# Fitting a nanobody to an integrase surface

How does a protein grip a surface where long, charged side chains lie beside small polar groups, nonpolar patches and exposed backbone? This site, formed by strands and loops of an integrase DNA-binding domain-containing protein from Pseudomonadota, poses that problem to a 122-residue nanobody. All structures and outcomes here are computed predictions, and none has been checked by experiment.

Target sequence: MALKITPLSDSALKAAKPREKPYKLADGEGLYLELMPTASKLWRLKYRHLGKENRLALGSYPEVTLVQARKKRSEARQLISEGKDPFA

Starting nanobody: QVQLQESGGGLVQAGGSLRLSCTTSGFPFNNYDGSWFRQAPGEEREFVGAILARGGTTYYADSVKGRFTISRDNAKNTFYLQMNSLKTEDTAVYYCAAPSGDYGRVNQKVYWGQGTQVTVSS

In silico complex, binder last:
Amino acid sequence: MALKITPLSDSALKAAKPREKPYKLADGEGLYLELMPTASKLWRLKYRHLGKENRLALGSYPEVTLVQARKKRSEARQLISEGKDPFA
Amino acid sequence: QVQLQESGGGLVQAGGSLRLSCTTSGFPFNNYDGSWFRQAPGEEREFVGAILARGGTTYYADSVKGRFTISRDNAKNTFYLQMNSLKTEDTAVYYCAAPSGDYGRVNQKVYWGQGTQVTVSS
């Protein structure tokens, strides 16, 4: 049974339509795509550092692909595991 | 102090054309994207199209591709929606919106106009 998040697919990203309010499509491990009312699709990474929740901007879909966004997530999570802030 | 005012709506026969304008004030227009939504009675607002501040890239809903064109005039602080080959299904209140182009923030503000009625008769 899937717990909470089904990983995104390219078809889901292409099919996502703008709504009158921004909304999020999660990929897991803090990575999500935020859909803007202007059709902009923005990669973000939610993470915690020093007890505080932060968000990192990773670029825009499709210029930053799903594969590239996941790679950026992995790199950031490695820094977090080392006690570093990936926002440097 | 931020204002968006749609104009150009009205009654038109199917197959006809209209151009909507969204005149803006109270913000640095060149830094803002523009989008158009519409709402028919009893329906949710649906996306029509957008034009980005950066690069002028445009997006359209499938239902209007090839018939509607979005443009902007930075000298007049105005977004436009050219609607051609209108169908009765295009009947709706049309709204313009201008979200901030600063997508680095989590809680972005989206400014909305009051809407203009477009009615397409058969």

Numbering runs sequentially along each chain and follows no antibody scheme. Every edit is in the binder, and each mutant is made from the parent, meaning the best design so far.

## The CDRs facing the target's Met36 to Arg44

The binder's Asp33 rests against target Thr38, while its Tyr103 touches target Met36, Ser40 and Leu42 and makes a backbone hydrogen bond to Arg44. Do D33T and Y103L render the binder less effective?

Yes, it is predicted to be less effective, and the parent stays. The mutant cannot be placed reliably on the target, so no contacts show which edit is responsible.

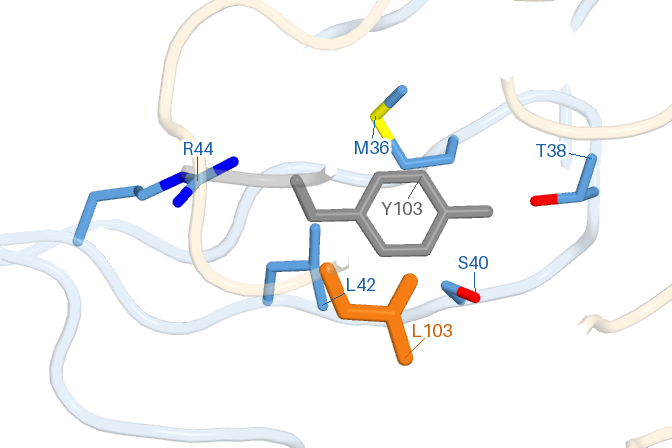
Y103L beside target Met36, Thr38, Ser40, Leu42 and Arg44, with the old side chain gray, the new one orange and target residues blue. Each close-up shows one of several predicted models, with close polar atoms joined by dashes; only those that persist from model to model count as bonds in the text.

What would you expect from Y103S and G104K, which remove that same ring and add a side chain where Gly104 grazes target Arg44?

Expect roughly unchanged binding, so neither edit is kept. Ser103 loses the ring's packing but retains the backbone bond, and Lys104 only brushes target Arg44 and Ala57. The ring may be dispensable, unless lysine is compensating for its loss.

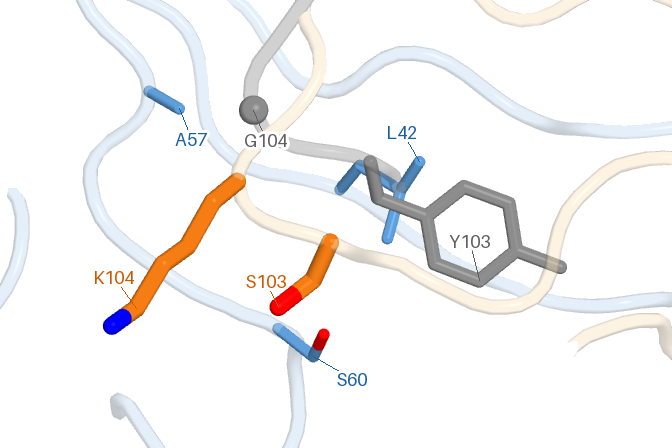
Y103S and G104K near target Leu42, Ala57 and Ser60, with the parent laid onto the mutant's pose.

In CDR2, Leu52 lightly touches target Thr38 and Ser40. Is L52N worth making together with Y103Q, which replaces the ring lying against target Met36, Ser40 and Leu42?

Probably not; binding is predicted to fall. Both edits put polar amides in place of largely nonpolar groups, but without a dependable model of the complex the cause remains open.

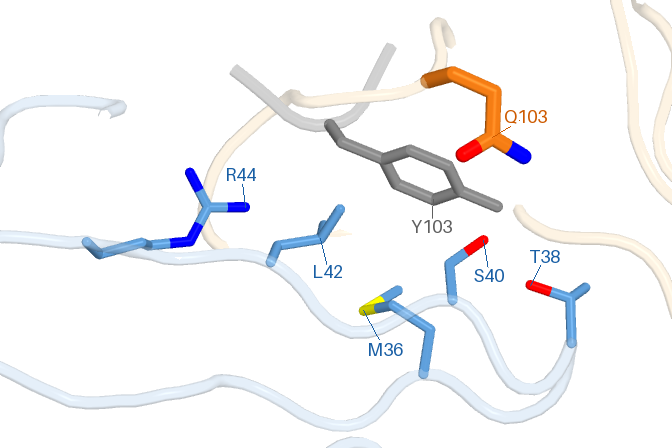
Y103Q laid onto the parent's pose, near target Met36, Thr38, Ser40, Leu42 and Arg44.

The binder's Asp33 and Ala50 both sit against target Thr38. If your budget covers only mutants that improve binding, does D33N with A50N qualify?

It doesn't; predicted binding drops sharply, and no convincing bound arrangement emerges. Asparagine may crowd the space that alanine fills, although the lost charge at position 33 could also matter.

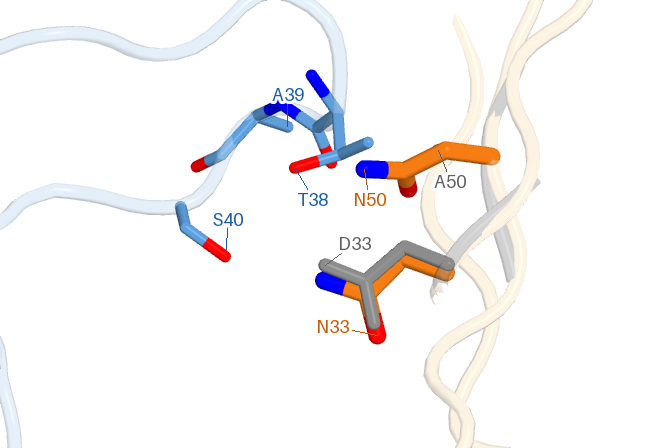
A50N and D33N laid onto the parent's pose, beside target Thr38, Ala39 and Ser40.

In CDR2, Ala50 meets target Thr38 and Tyr59 meets target Ala39. Does the mutant with A50V and Y59F show enhanced affinity over the parent?

No, its computed affinity is greatly diminished, and its placement is uncertain. Even valine's branch may be too bulky beside Thr38, but that effect cannot be separated from removing the tyrosine hydroxyl.

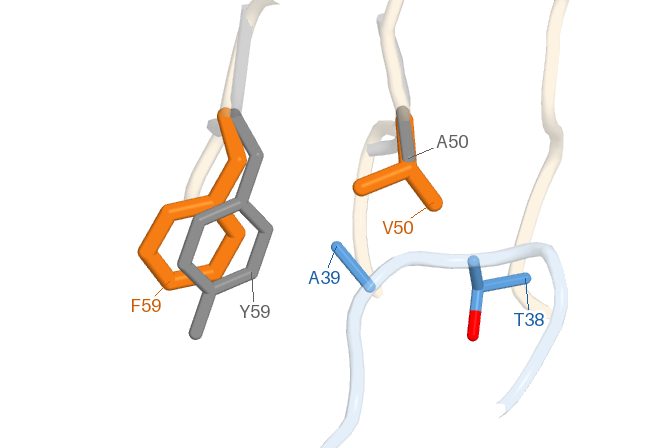
A50V and Y59F laid onto the parent's pose, beside target Thr38 and Ala39.

The binder's Ser35 hydrogen-bonds to the backbone of target Pro37 and touches Thr38, while its Tyr103 still covers target Met36, Ser40 and Leu42. Do S35G and Y103I make binding less effective?

Yes, it is modelled as less effective, leaving the starting design as parent. No reliable pose is available. Glycine has no hydroxyl to make serine's bond, a plausible cost, though isoleucine may contribute too.

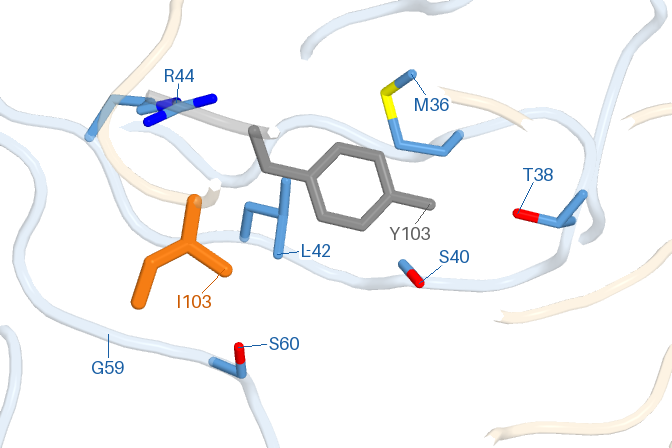
Y103I among target Met36, Thr38, Ser40, Leu42, Arg44, Gly59 and Ser60.

## CDR3 and its neighbours along the strands

The binder's Pro99 lies against target Thr38, and its Gly104 skims target Arg44. What would you expect if P99K and G104K were applied?

Expect much stronger binding, probably; this mutant becomes the parent. Lys99 reaches target Met36 as well as Thr38, while Lys104 just grazes target Ala57. Elsewhere, the binder's Tyr103, Val106 and Trp112 gain contacts with target Ser60, Arg44 and Pro37, respectively. Replacing proline and glycine changes the shapes a backbone can adopt, so CDR3 may settle more comfortably. G104K brings no gain alongside Y103S, which points toward position 99 without isolating it.

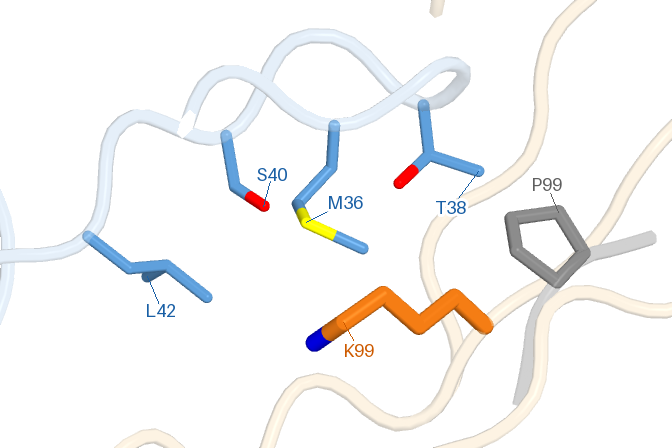
P99K beside target Met36, Thr38, Ser40 and Leu42.

Now Lys99 contacts target Met36 and Thr38, and the binder's Val106 contacts target Arg44, Arg55 and Ala57. Are K99A and V106I worth it?

Probably, yes. A gain in binding is predicted, and both edits join Lys104 in the new parent. Ala99 makes only glancing contact, while Ile106 rests on both arginines, whose nonpolar stems may suit its extra carbon. The binder's Asp33 gains a hydrogen bond to target Ser40, and its Ala50 regains target Thr38. Its Tyr103 recovers the backbone bond to target Arg44 but leaves Ser40, Leu42 and Ser60. Lysine's reach at position 99 thus seems unnecessary, though either edit could drive the gain.

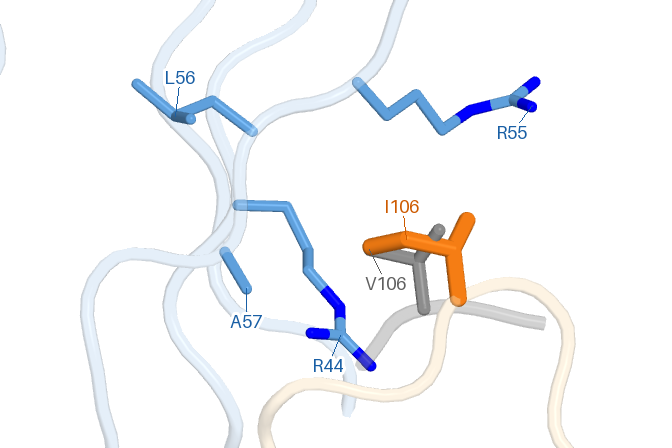
V106I beside target Arg44, Arg55, Leu56 and Ala57.

The parent's Asp33 touches target Thr38 and bonds to Ser40, and its Val110 lies on target Pro22 and Pro37. On a budget reserved for improvements, does D33T with V110M qualify?

It doesn't; computed binding goes far down. Thr33 keeps the Thr38 contact but lacks the hydrogen bond. Met110 leaves Pro22 and lies against target Met36, Pro37 and Thr38, and framework Phe37 loses target Pro18. Either the missing bond or a shift forced by the longer methionine could be to blame.

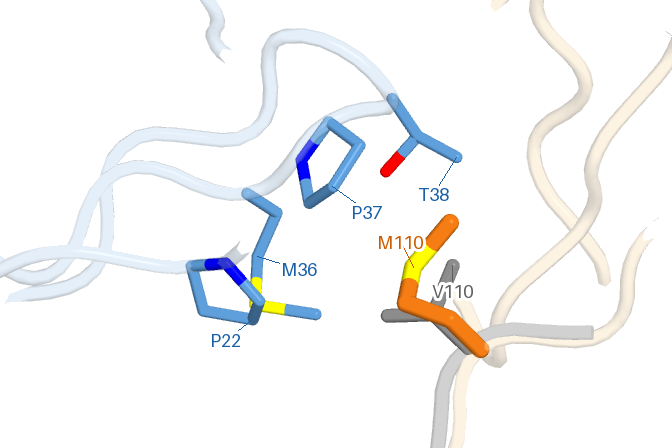
V110M among target Pro22, Met36, Pro37 and Thr38.

The binder's Tyr59 leans on target Ala39, and its Arg105 makes a backbone hydrogen bond to target Arg44. Do Y59R and R105N enhance affinity over the parent?

No, predicted affinity is comparable, and the parent stays. Asn105 keeps the backbone bond, which needs no particular side chain. Arg59 bonds to the backbone of target Ala16 but sits near the like charge of target Lys41. The binder's Tyr103 picks up target Ala57 as its Ala50 loses target Thr38, so gains and costs may cancel.

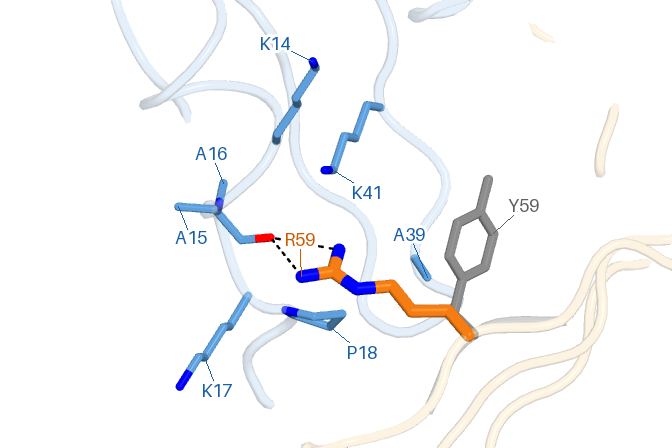
Y59R near target Ala16, Pro18, Ala39 and Lys41.

In CDR3, Ile106 rests on target Arg44 and Arg55, and Asn107 brushes the latter. Do I106P and N107G render the binder less effective?

Yes, weaker binding is predicted. Pro106 still meets both arginines, and Gly107 grazes target Glu34. The binder's Tyr103 trades target Gly59 for Leu42. These contacts explain little; a rigid proline beside a flexible glycine may disturb the loop's preferred shape.

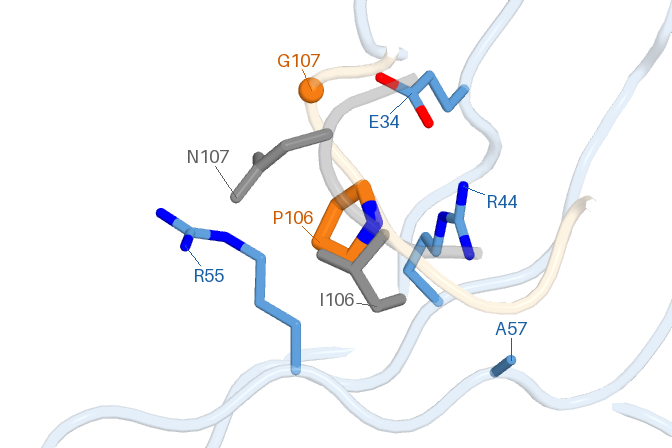
I106P and N107G near target Glu34, Arg44, Arg55 and Ala57.

## Around target Thr38 and out to the rim

The binder's Tyr59 contacts target Ala39, while its Ala99 sits just within reach of target Met36 and Thr38. What would you expect from Y59I and A99E?

Expect much weaker binding, likely. Glu99 actually packs against both neighbours and hydrogen-bonds to Thr38, but Ile59 scarcely reaches Ala39, and the binder's Val110 loses target Pro22. Since lysine fits at position 99, size alone is an unlikely cause. Stripping water from a carboxylate may cost more than the bond repays, and losing the ring at position 59 may add to that.

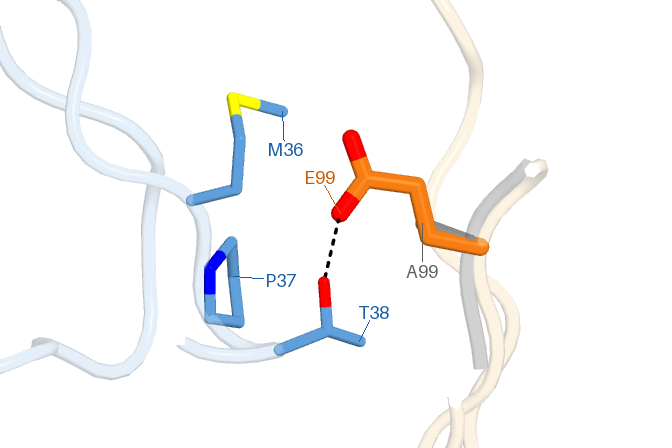
A99E beside target Met36, Pro37 and Thr38.

The parent's Leu52 skims target Thr38 and Ser40, and its Tyr103 touches target Gly59 and makes a backbone bond to Arg44. Are L52S and Y103Q worth making?

Not for binding; no real change is expected. Ser52 has no lasting contact, while Gln103 keeps the backbone bond and both touches and hydrogen-bonds to target Ser60. Glutamine can apparently serve here, so the earlier loss with Y103Q may reflect L52N or the different parent.

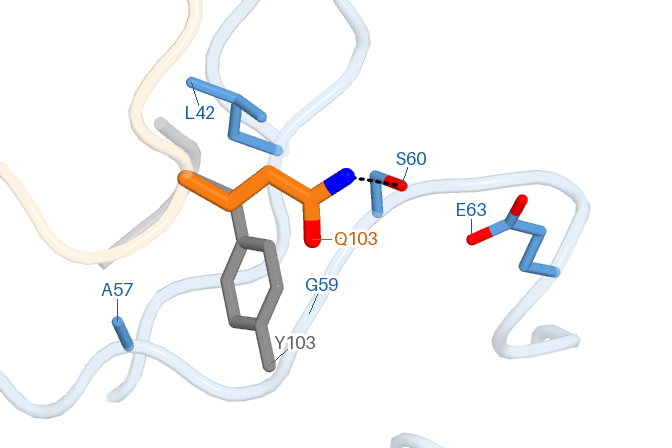
Y103Q near target Leu42, Ala57, Gly59, Ser60 and Glu63.

The binder's Ala50 nestles against target Thr38, and its Asn107 grazes target Arg55. If you can afford only better binders, does A50W with N107Y qualify?

It doesn't; modelled binding falls steeply. Trp50 covers target Thr38 and Ala39, the binder's Tyr59 loses that alanine, and Tyr107 remains peripheral. The binder's Ile106 and Trp112 gain target Leu56 and Pro37, respectively. Every enlargement of Ala50 accompanies a large loss, which suggests limited room, although each comes with another edit.

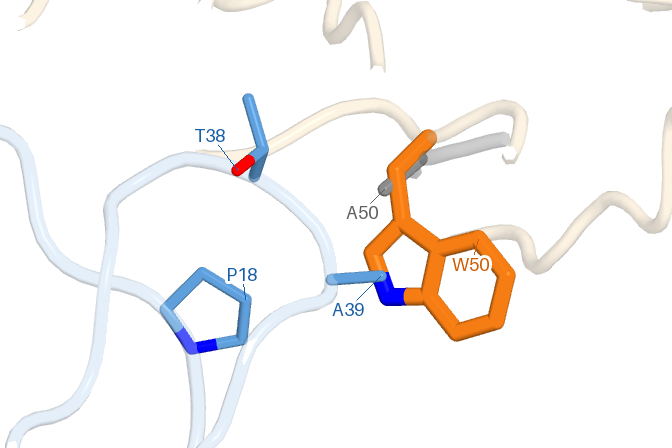
A50W beside target Pro18, Thr38 and Ala39.

The binder's Ser35 bonds to the backbone of target Pro37 and touches Thr38, which the binder's Ala97 only brushes. Do S35Q and A97H give enhanced affinity over the parent?

No, predicted affinity is much diminished, with no trustworthy pose. Larger side chains may overfill the space around Thr38, and glutamine may be too long to reproduce serine's bond.

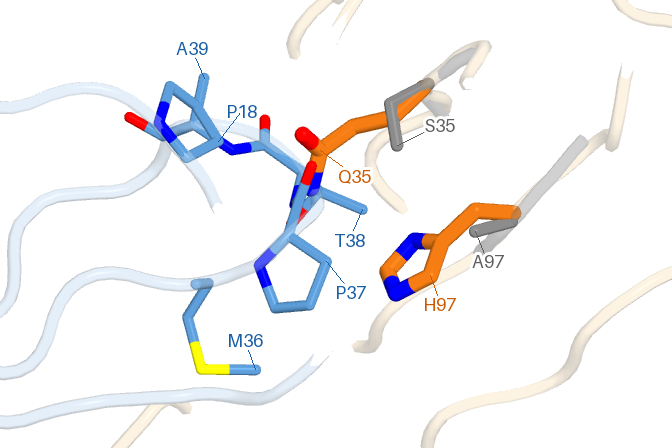
S35Q and A97H laid onto the parent's pose, near target Pro18, Met36, Pro37, Thr38 and Ala39.

In CDR3, Lys104 and Asn107 lightly touch target Ala57 and Arg55, respectively. Do K104W and N107W make the binder less effective?

No; it is predicted to be about equally effective, and the parent stays. The tryptophans make the same faint contacts, suggesting that these positions have room for bulk but offer little to grip.

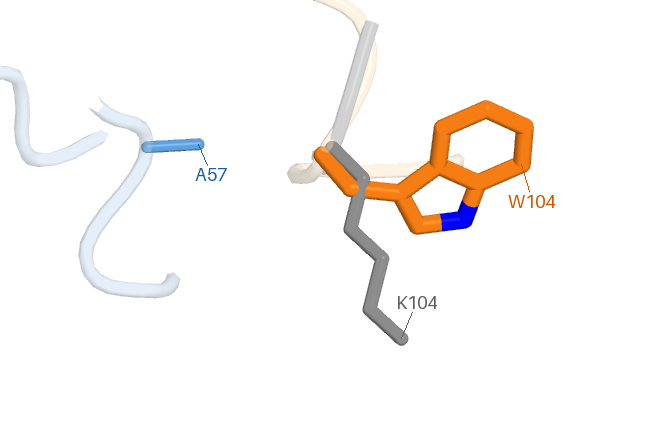
K104W beside target Ala57.

The binder's Asp33 touches target Thr38 and bonds to Ser40, while its Lys104 skims target Ala57. What would you expect from D33H and K104Y?

Expect roughly unchanged binding, so neither edit is kept. His33 preserves both interactions, and Tyr104 stays at the fringe. Position 33 therefore seems not to need a negative charge, and hydrogen-bond geometry may matter more.

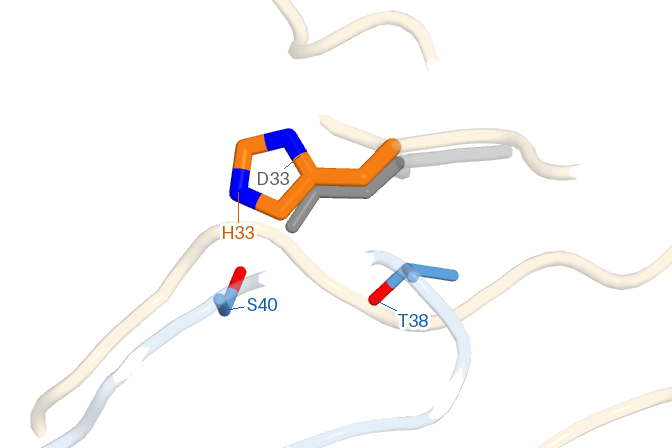
D33H beside target Thr38 and Ser40.

## What this target wants

The best design carries P99A, G104K and V106I relative to the start. It is predicted to bind far better, with a confidently modelled interface.

Final nanobody: QVQLQESGGGLVQAGGSLRLSCTTSGFPFNNYDGSWFRQAPGEEREFVGAILARGGTTYYADSVKGRFTISRDNAKNTFYLQMNSLKTEDTAVYYCAAASGDYKRINQKVYWGQGTQVTVSS

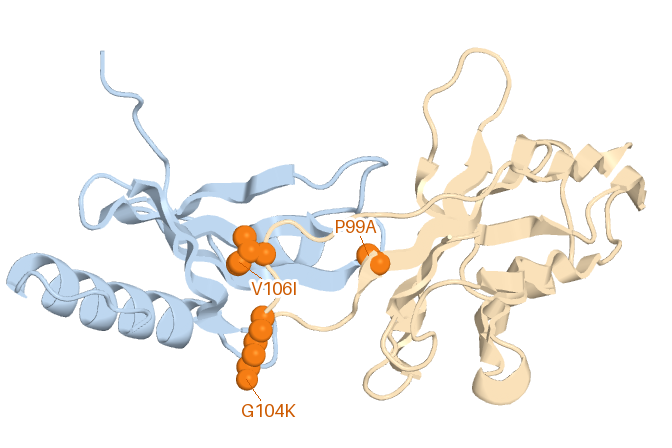
The whole final complex, with the target pale blue, the binder pale orange and the side chains that differ from the start as orange spheres.

The predictions favor a close fit around target Pro37 and Thr38. On the binder, that means a small hydrogen-bonding serine at 35, alanine at 50 and 99, and a partner for target Ser40 at 33, either aspartate or histidine. Along the strands, they favor backbone bonds from binder positions 103 and 105 to target Arg44, with a branched nonpolar residue at 106 against target Arg44 and Arg55.

The binder's Val110 covers target Pro22 and Pro37. Framework Phe37, Phe47 and Trp112 pack along the target loop from Pro18 to Glu20, and framework Arg45 forms a salt bridge with that glutamate, though no mutant tests these framework residues.

Because the edits come in pairs, rules for single positions remain inferences. The predictions allow variety at binder position 104 and some at 103, 105 and 107. They argue against enlarging Ala50, replacing Ser35 or lengthening Val110, and against threonine or asparagine at 33, glutamate at 99 and a proline-glycine pair at 106 and 107.